Designing a minibinder against nicotinamide-nucleotide amidase

The target is nicotinamide-nucleotide amidase from Demequina.

Target sequence: MSPEAAAIIELAKRAGVTLATAESLTGGAVCEALVSVAGASAVVRGGIVAYHTEVKVGALGVSTLLIEREGPVAHSVAIAMARGALRLFGADVAVATTGVAGPEPHGGREPGTVVVAVVGPGPELVTTVYIEGNRDDVMHGAVAVALDHLTRALSSLDAR

Starting binder sequence: SFDLTEAIREFFDELDEEEEEDDEELDDFGSYRKSEIEVEDGVYLSAETDEDGETYLRIRFDN

All structures and outcomes here are computed, and none has been checked by experiment.

The first mutant has isoleucine in place of Tyr56, asparagine in place of Leu57 and leucine in place of Arg58, all on the binder's fourth strand. Tyr56 lies against the target's Thr128 and Tyr130, and Arg58 against Tyr130. Leu57 touches the target's Val129 and forms backbone hydrogen bonds with Thr128 and Tyr130. All told, the mutant is predicted to bind more weakly than the starting design. Both links to Thr128 disappear, and the binder's Ile8 leaves the target's Val145, although its Arg9 gains a salt bridge to the target's Glu4. The pairing between binder and target strands probably frays.

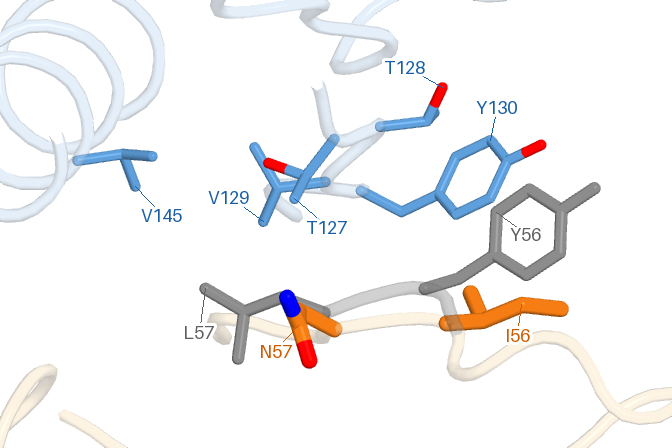
Asparagine in place of Leu57 and isoleucine in place of Tyr56 near target Thr128, Val129 and Tyr130, with old side chains gray, new ones orange and target residues blue. Here and below, any dashes link polar atoms that lie close in one sampled model; some don't hold up in repeat predictions, and the text doesn't count them.

The starting sequence remains the working design. Next come phenylalanine in place of Tyr44 and arginine in place of Ala47, both away from the interface, with histidine in place of Tyr56, which spans the target's Thr128 and Tyr130. If these go ahead, the working design is expected to remain the better binder. His56 reaches only Tyr130, so its smaller, more polar ring may cover this surface less well.

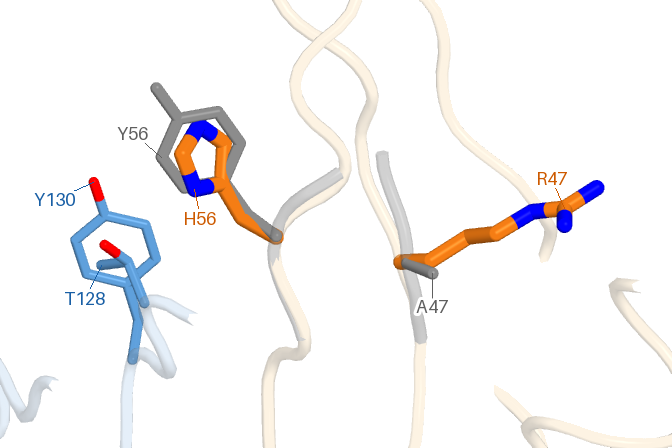
Histidine in place of Tyr56 and arginine in place of Ala47, with target Thr128 and Tyr130.

Now take serine in place of Leu4, asparagine in place of Ile8 and lysine in place of Phe61. Leu4 and Ile8, on the binder's first helix, meet the target's Ala144, and Ile8 also meets Val145 and Asp148. Phe61 rests against the target's Ile131 and Asp137 and pairs its backbone with Glu132. The mutant is worth a look because it is predicted to impair binding severely. It cannot be placed reliably on the target, plausibly because polar side chains now face largely nonpolar surfaces.

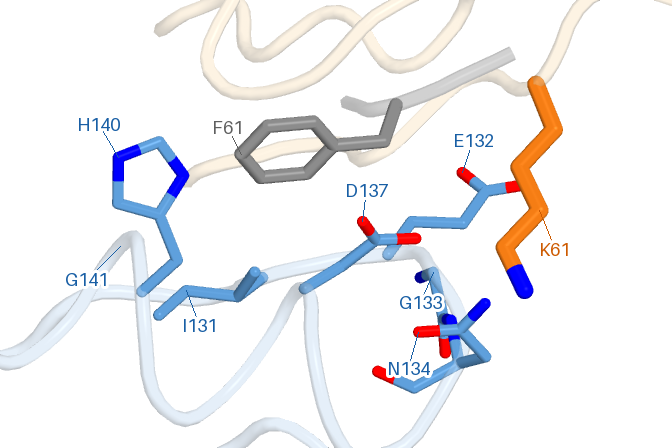
Lysine in place of Phe61, laid onto the earlier design's pose, near target Ile131, Glu132 and Asp137.

Another mutant has methionine in place of Leu4, glutamine in place of Glu6 and lysine in place of Glu54. Leu4 touches the target's Ala144, Glu6 has no lasting partner, and Glu54 grazes the target's His75. These replacements weaken predicted binding. Met4 and Lys54 keep the same neighbors and Gln6 merely brushes the target's Glu4, so the contacts do not explain the loss.

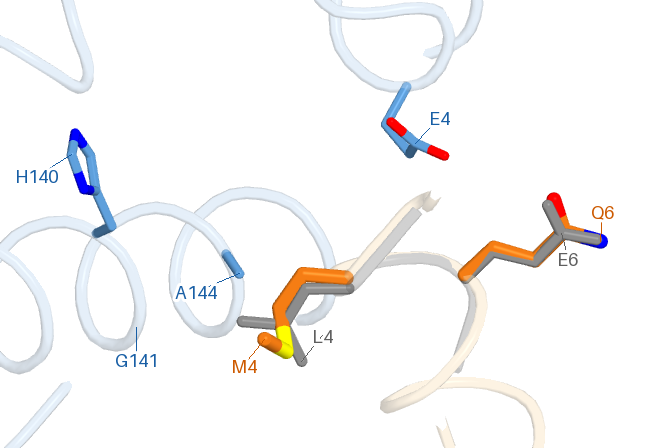
Methionine in place of Leu4 and glutamine in place of Glu6, near target Ala144 and Glu4.

Consider tyrosine in place of Glu6, proline in place of Arg9 and phenylalanine in place of Tyr56. Glu6 is unpaired, Arg9 makes a backbone hydrogen bond to the target's Arg152, and Tyr56 covers the target's Thr128 and Tyr130. After these replacements, the binder shows a large loss in predicted affinity. No trustworthy complex emerges. Proline is the natural suspect, since it lacks the amide hydrogen that a helix needs.

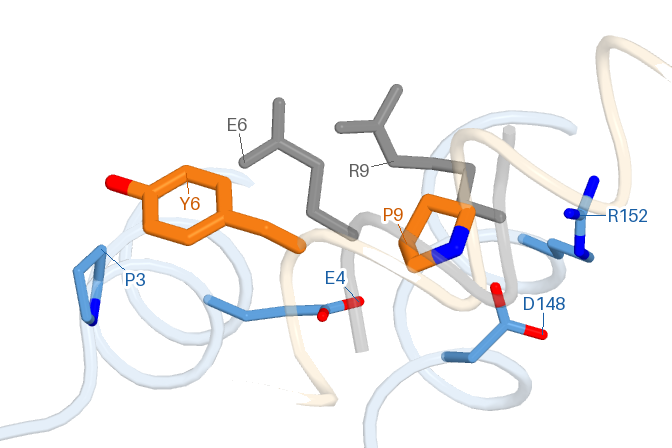
Proline in place of Arg9 and tyrosine in place of Glu6, with target Glu4, Asp148 and Arg152.

The next mutant combines methionine in place of Leu4, glutamate in place of Tyr56 and leucine in place of Phe61. The old residues touch the target at Ala144, at Thr128 and Tyr130, and around Ile131, respectively. Altogether, it is predicted to bind far more weakly. Its position on the target is uncertain, perhaps because the pairing strand loses an aromatic ring at each end.

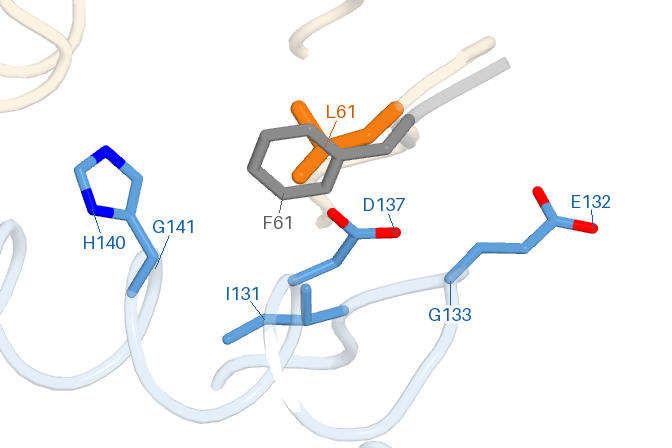
Leucine in place of Phe61, near target Ile131, Glu132 and Asp137.

We turn to isoleucine in place of Asp13, leucine in place of Ile59 and tyrosine in place of Phe61. Asp13 forms a salt bridge with the target's Arg152. Ile59 nestles among the target's Val129, Ile131 and Gly141, its backbone bonded to Tyr130 and Glu132, and Phe61 adjoins Ile131 and Asp137. With these replacements, the working design should stay ahead in predicted binding. The salt bridge goes and Leu59 misses Val129, while Tyr61 adds the target's Gly133. Leucine branches farther from the backbone than isoleucine and may fit less snugly.

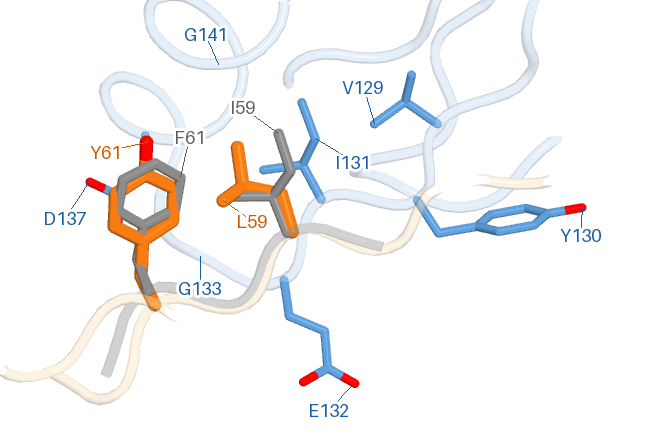
Leucine in place of Ile59 and tyrosine in place of Phe61, along target Val129 to Gly133.

Now consider serine in place of Asp3, arginine in place of Glu6 and alanine in place of Phe29. Asp3, just before the binder's first helix, sits near the like charge of the target's Glu4, while the other two have no regular partner. This mutant deserves attention because it improves predicted binding. Ser3 hydrogen-bonds to Glu4, Arg6 brushes it, and Ala29 stays clear of the target. Relief of charge repulsion is a likely reason, though no replacement is tested alone. All three enter the working design.

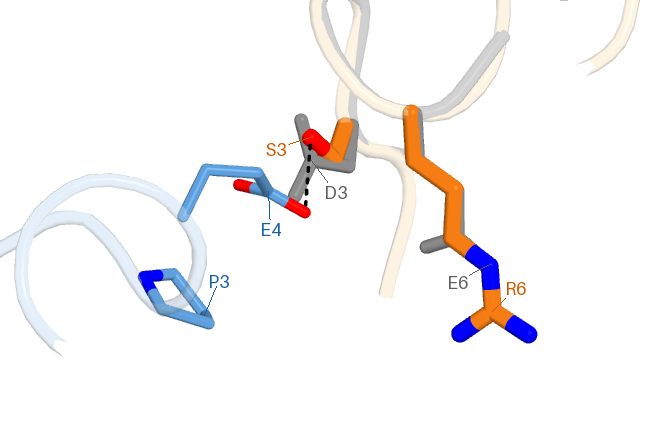
Serine in place of Asp3 and arginine in place of Glu6, near target Pro3 and Glu4.

The following mutant has histidine in place of Arg9, threonine in place of Asp28 and phenylalanine in place of Tyr56. Arg9 has its backbone bond to the target's Arg152, Asp28 lies in a loop off the interface, and Tyr56 meets the target's Thr128 and Tyr130. The replacements have essentially no effect on predicted binding and are not kept. His9 retains the bond, leans against Arg152 and hydrogen-bonds to the target's Asp148. Phe56 keeps tyrosine's contacts, suggesting that the hydroxyl is dispensable.

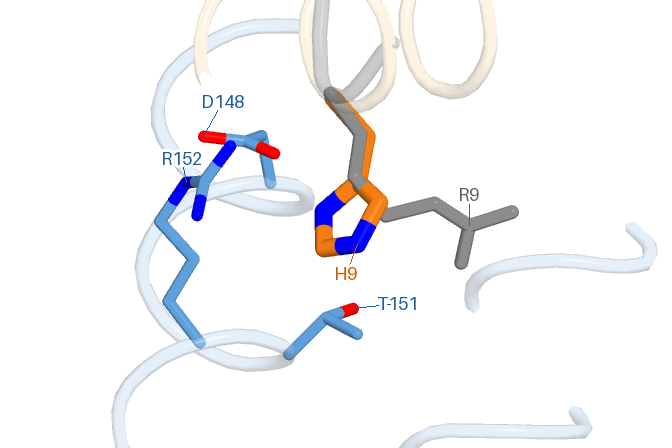
Histidine in place of Arg9, near target Asp148 and Arg152.

Phenylalanine in place of Tyr56, over the same target pair, now joins glutamate in place of Arg33 and arginine in place of Thr55. Arg33 is off the interface, and Thr55 skims the target's Thr127 and Thr128. After these replacements, expected affinity is level with the working design, which stands. Arg55 also only skims, Phe56 preserves the ring's contacts, and the binder's Glu54 settles against the target's His75. Position 55 seems peripheral.

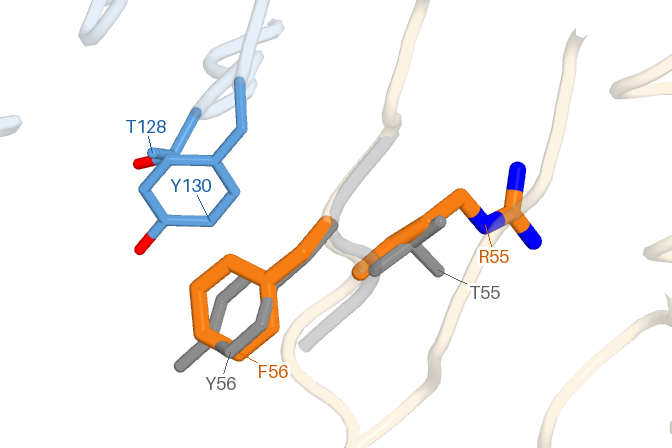
Phenylalanine in place of Tyr56 and arginine in place of Thr55, with target Thr128 and Tyr130.

Next are histidine in place of Arg9, glutamate in place of Asp13 and valine in place of Ile37. Arg9 and Asp13 both engage the target's Arg152, whereas Ile37 is away from the interface. On balance, this mutant is predicted to bind no differently, and it is set aside. His9 bonds to the target's Asp148, but neither it nor Glu13 holds Arg152. Either those links are modest or the new bond compensates.

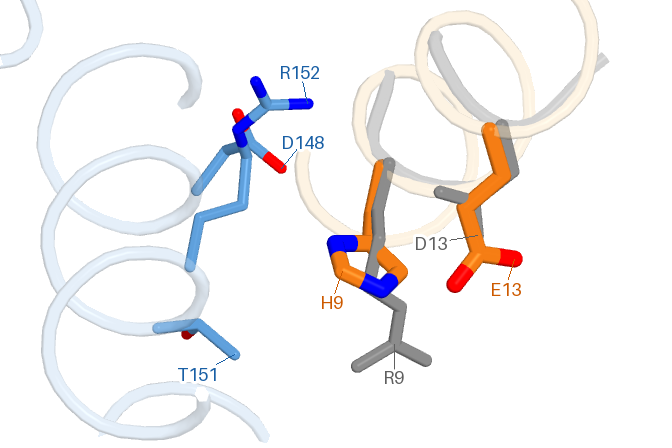
Histidine in place of Arg9 and glutamate in place of Asp13, near target Asp148 and Arg152.

Take asparagine in place of Phe12, aspartate in place of Glu54 and leucine in place of Ile59. Phe12 lies against the target's Arg152, Glu54 now hydrogen-bonds to its His75, and Ile59 contacts its Val129, Ile131 and Gly141. If these go ahead, the working design is predicted to be much the better binder. Asn12 hardly reaches Arg152, the shorter Asp54 loses His75, and Leu59 keeps only Ile131 of those neighbors. The binder's Leu57 also loses its backbone bond to the target's Thr128, so helix and strand probably both loosen.

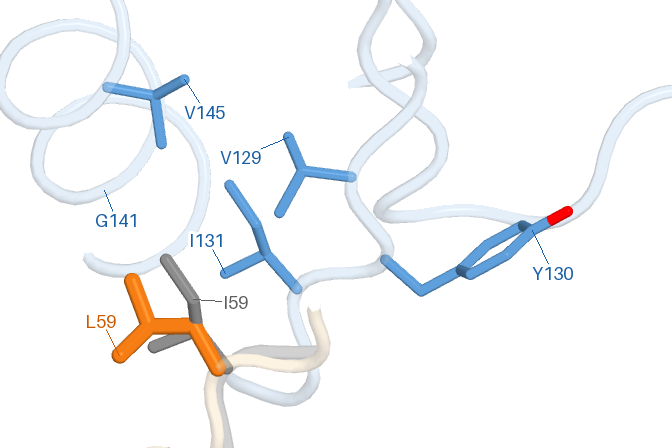
Leucine in place of Ile59, near target Val129, Ile131 and Gly141.

Another mutant carries glutamine in place of Leu4, isoleucine in place of Arg9 and lysine in place of Phe61. Leu4 touches the target's Ala144 and Arg9 its Arg152, while Phe61 now meets its His140 as well as Ile131 and Asp137. The case is instructive because predicted binding suffers greatly. No dependable arrangement is found. As before, polar residues at positions 4 and 61 may deprive the interface of nonpolar support.

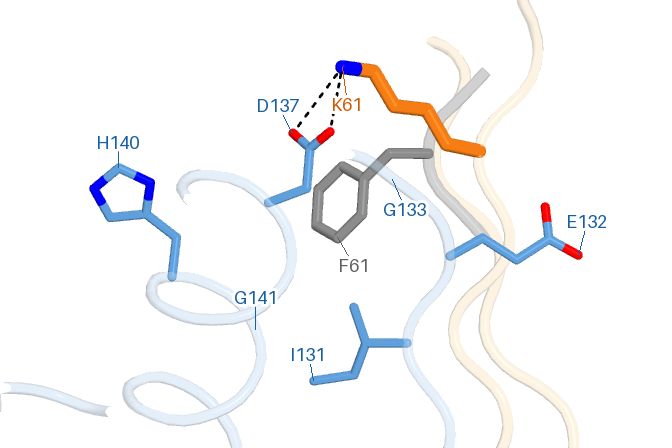
Lysine in place of Phe61, near target Ile131, Asp137 and His140.

Then come tyrosine in place of Leu4, isoleucine in place of Arg6 and tryptophan in place of Asp13, whose old side chains meet the target's Ala144, Glu4 and Arg152, respectively. These replacements sharply weaken predicted binding. The complex is too uncertain to read contacts from. Tyrosine may be too bulky beside Ala144, and two charges that complement the target are also removed.

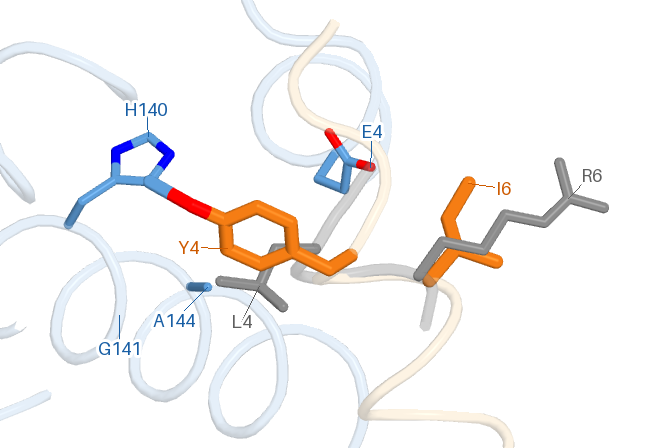
Tyrosine in place of Leu4 and isoleucine in place of Arg6, near target Ala144 and Glu4.

Consider tryptophan in place of Phe12, methionine in place of Glu54 and lysine in place of Arg60. The old residues engage the target's Arg152, His75 and Glu132, respectively. After the replacements, predicted affinity roughly matches the working design, which is retained. Trp12 additionally reaches the target's Thr127 and His149 and hydrogen-bonds to Asp148. Lys60 stays against Glu132, and Met54 only grazes His75. There appears to be room for a larger ring at position 12, though any benefit may be offset at position 54.

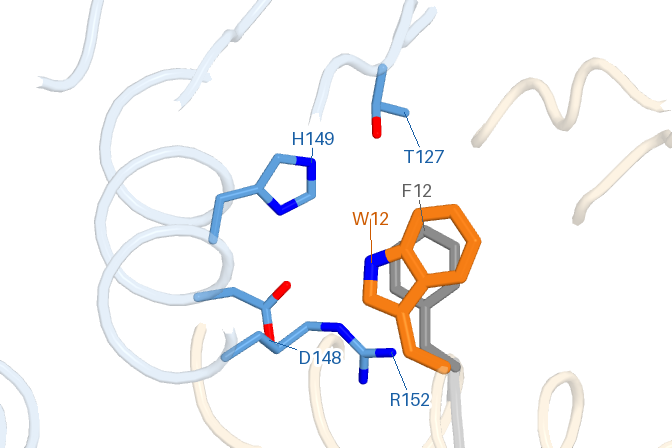
Tryptophan in place of Phe12, among target Thr127, Asp148, His149 and Arg152.

The next mutant has glutamate in place of Asp16 and arginine in place of Asp22, on the binder's first helix, with threonine in place of Asp28. None of these aspartates holds a contact with the target. All told, it is predicted to bind more strongly. Glu16 forms a salt bridge with the target's Arg152, while the other two remain off the interface. Glutamate's extra methylene probably supplies the reach, although the other replacements may contribute. All three join the working design.

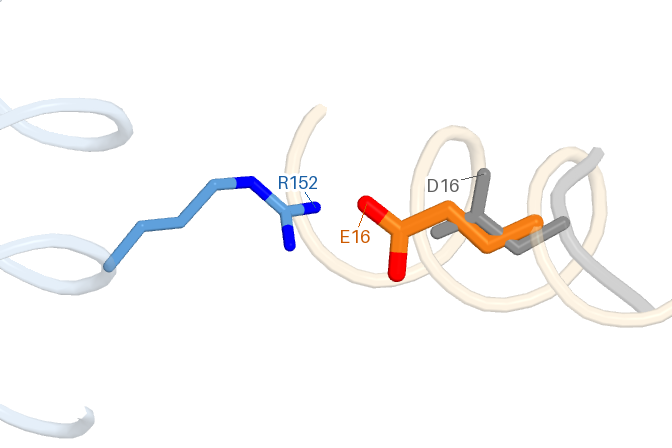
Glutamate in place of Asp16, beside target Arg152.

Now take glutamine in place of Glu38 and asparagine in place of Asp52, both off the interface, with phenylalanine in place of Tyr56, over the target's Thr128 and Tyr130. If these go ahead, the working design is expected to be matched, so it stays. Phe56 again keeps both neighbors, and the new amides find no partner. The ring appears to be what counts.

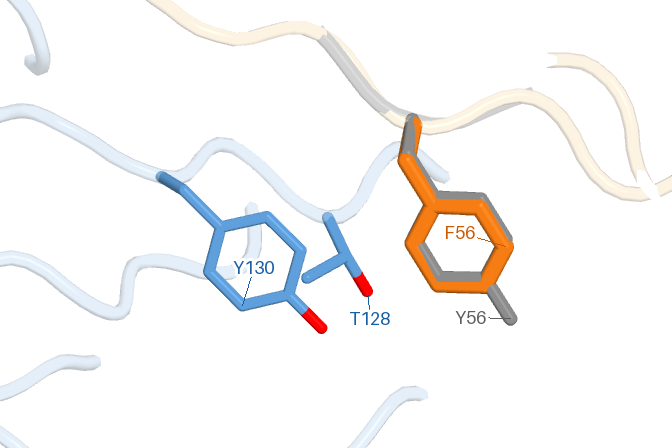
Phenylalanine in place of Tyr56, against target Thr128 and Tyr130.

We move to alanine in place of Ser3, methionine in place of Glu54 and isoleucine in place of Leu57. Ser3 and Glu54 hydrogen-bond to the target's Glu4 and His75, and Leu57 pairs with the target strand beside Val129. This mutant merits a look because it greatly impairs predicted binding. Ile57 keeps leucine's contacts and Met54 touches His75, but both side-chain hydrogen bonds vanish. The binder's Arg6 loses a salt bridge it had formed with Glu4, and its Thr5 loses the target's Asp148 and a hydrogen bond to the Ala144 backbone. New contacts from the binder's Phe2 and Phe12 suggest a shifted helix. Since Met54 was tolerated earlier, Ala3 or Ile57 is the likelier cause.

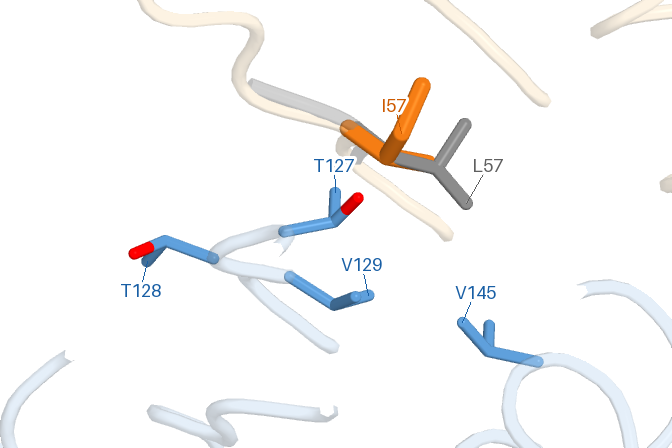
Isoleucine in place of Leu57, near target Thr128, Val129 and Val145.

Consider also alanine in place of Ile8, asparagine in place of Glu16 and histidine in place of Tyr56. Ile8 meets the target's Ala144, Val145 and Asp148, Glu16 pairs with its Arg152, and Tyr56 covers its Thr128 and Tyr130. The replacements greatly weaken predicted binding. His56 keeps both neighbors this time, but Ala8 and Asn16 lose the target. The binder's Thr5 gives up Glu4, Leu147 and its bond to Ala144, while its Phe2 and Leu4 move onto Ala144 and Asp148. The helix probably slips without the bulk of Ile8 and the salt bridge.

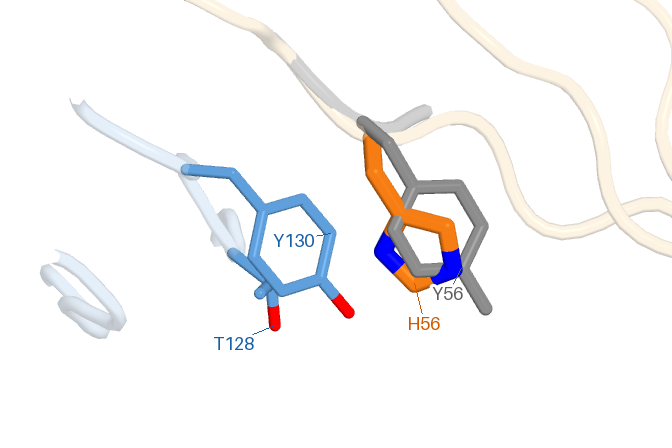
Histidine in place of Tyr56, with target Thr128 and Tyr130.

The best design overall is therefore the working design, with Ser3, Arg6, Glu16, Arg22, Thr28 and Ala29 carried forward. Its modelled interface is confident, and it is predicted to bind better than the start.

Final binder sequence: SFSLTRAIREFFDELEEEEEERDEELDTAGSYRKSEIEVEDGVYLSAETDEDGETYLRIRFDN

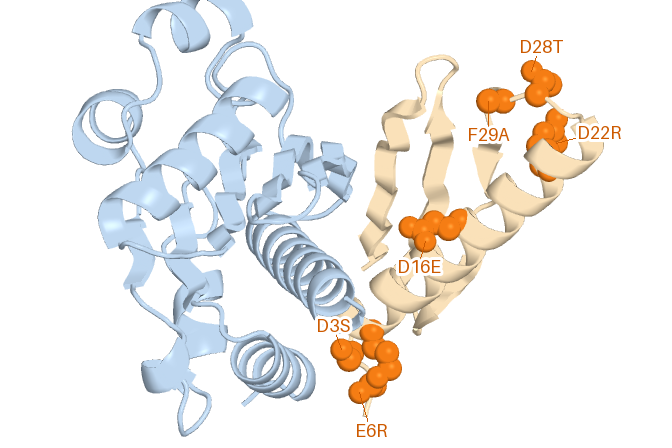
The whole final complex, with the target pale blue, the binder pale orange and side chains that differ from the start as orange spheres.

The predictions favor a binder strand that pairs with the target from Thr128 to Glu132. It does best with tyrosine or phenylalanine at position 56, leucine at 57, isoleucine at 59 and phenylalanine at 61. Alongside, they favor a helix that sets Leu4, Thr5 and Ile8 against the target's Ala144 and its neighbors, with an aromatic ring at position 12 against Arg152.

At the edges, the predictions favor complementary polar groups: Ser3 and Arg6 for the target's Glu4, and Asp13 and Glu16 for its Arg152. They disfavor acids near the target's Glu4, proline in the helix, and polar or undersized side chains at positions 4, 8, 12 and 61. Because replacements always come in groups, each of these preferences remains an inference.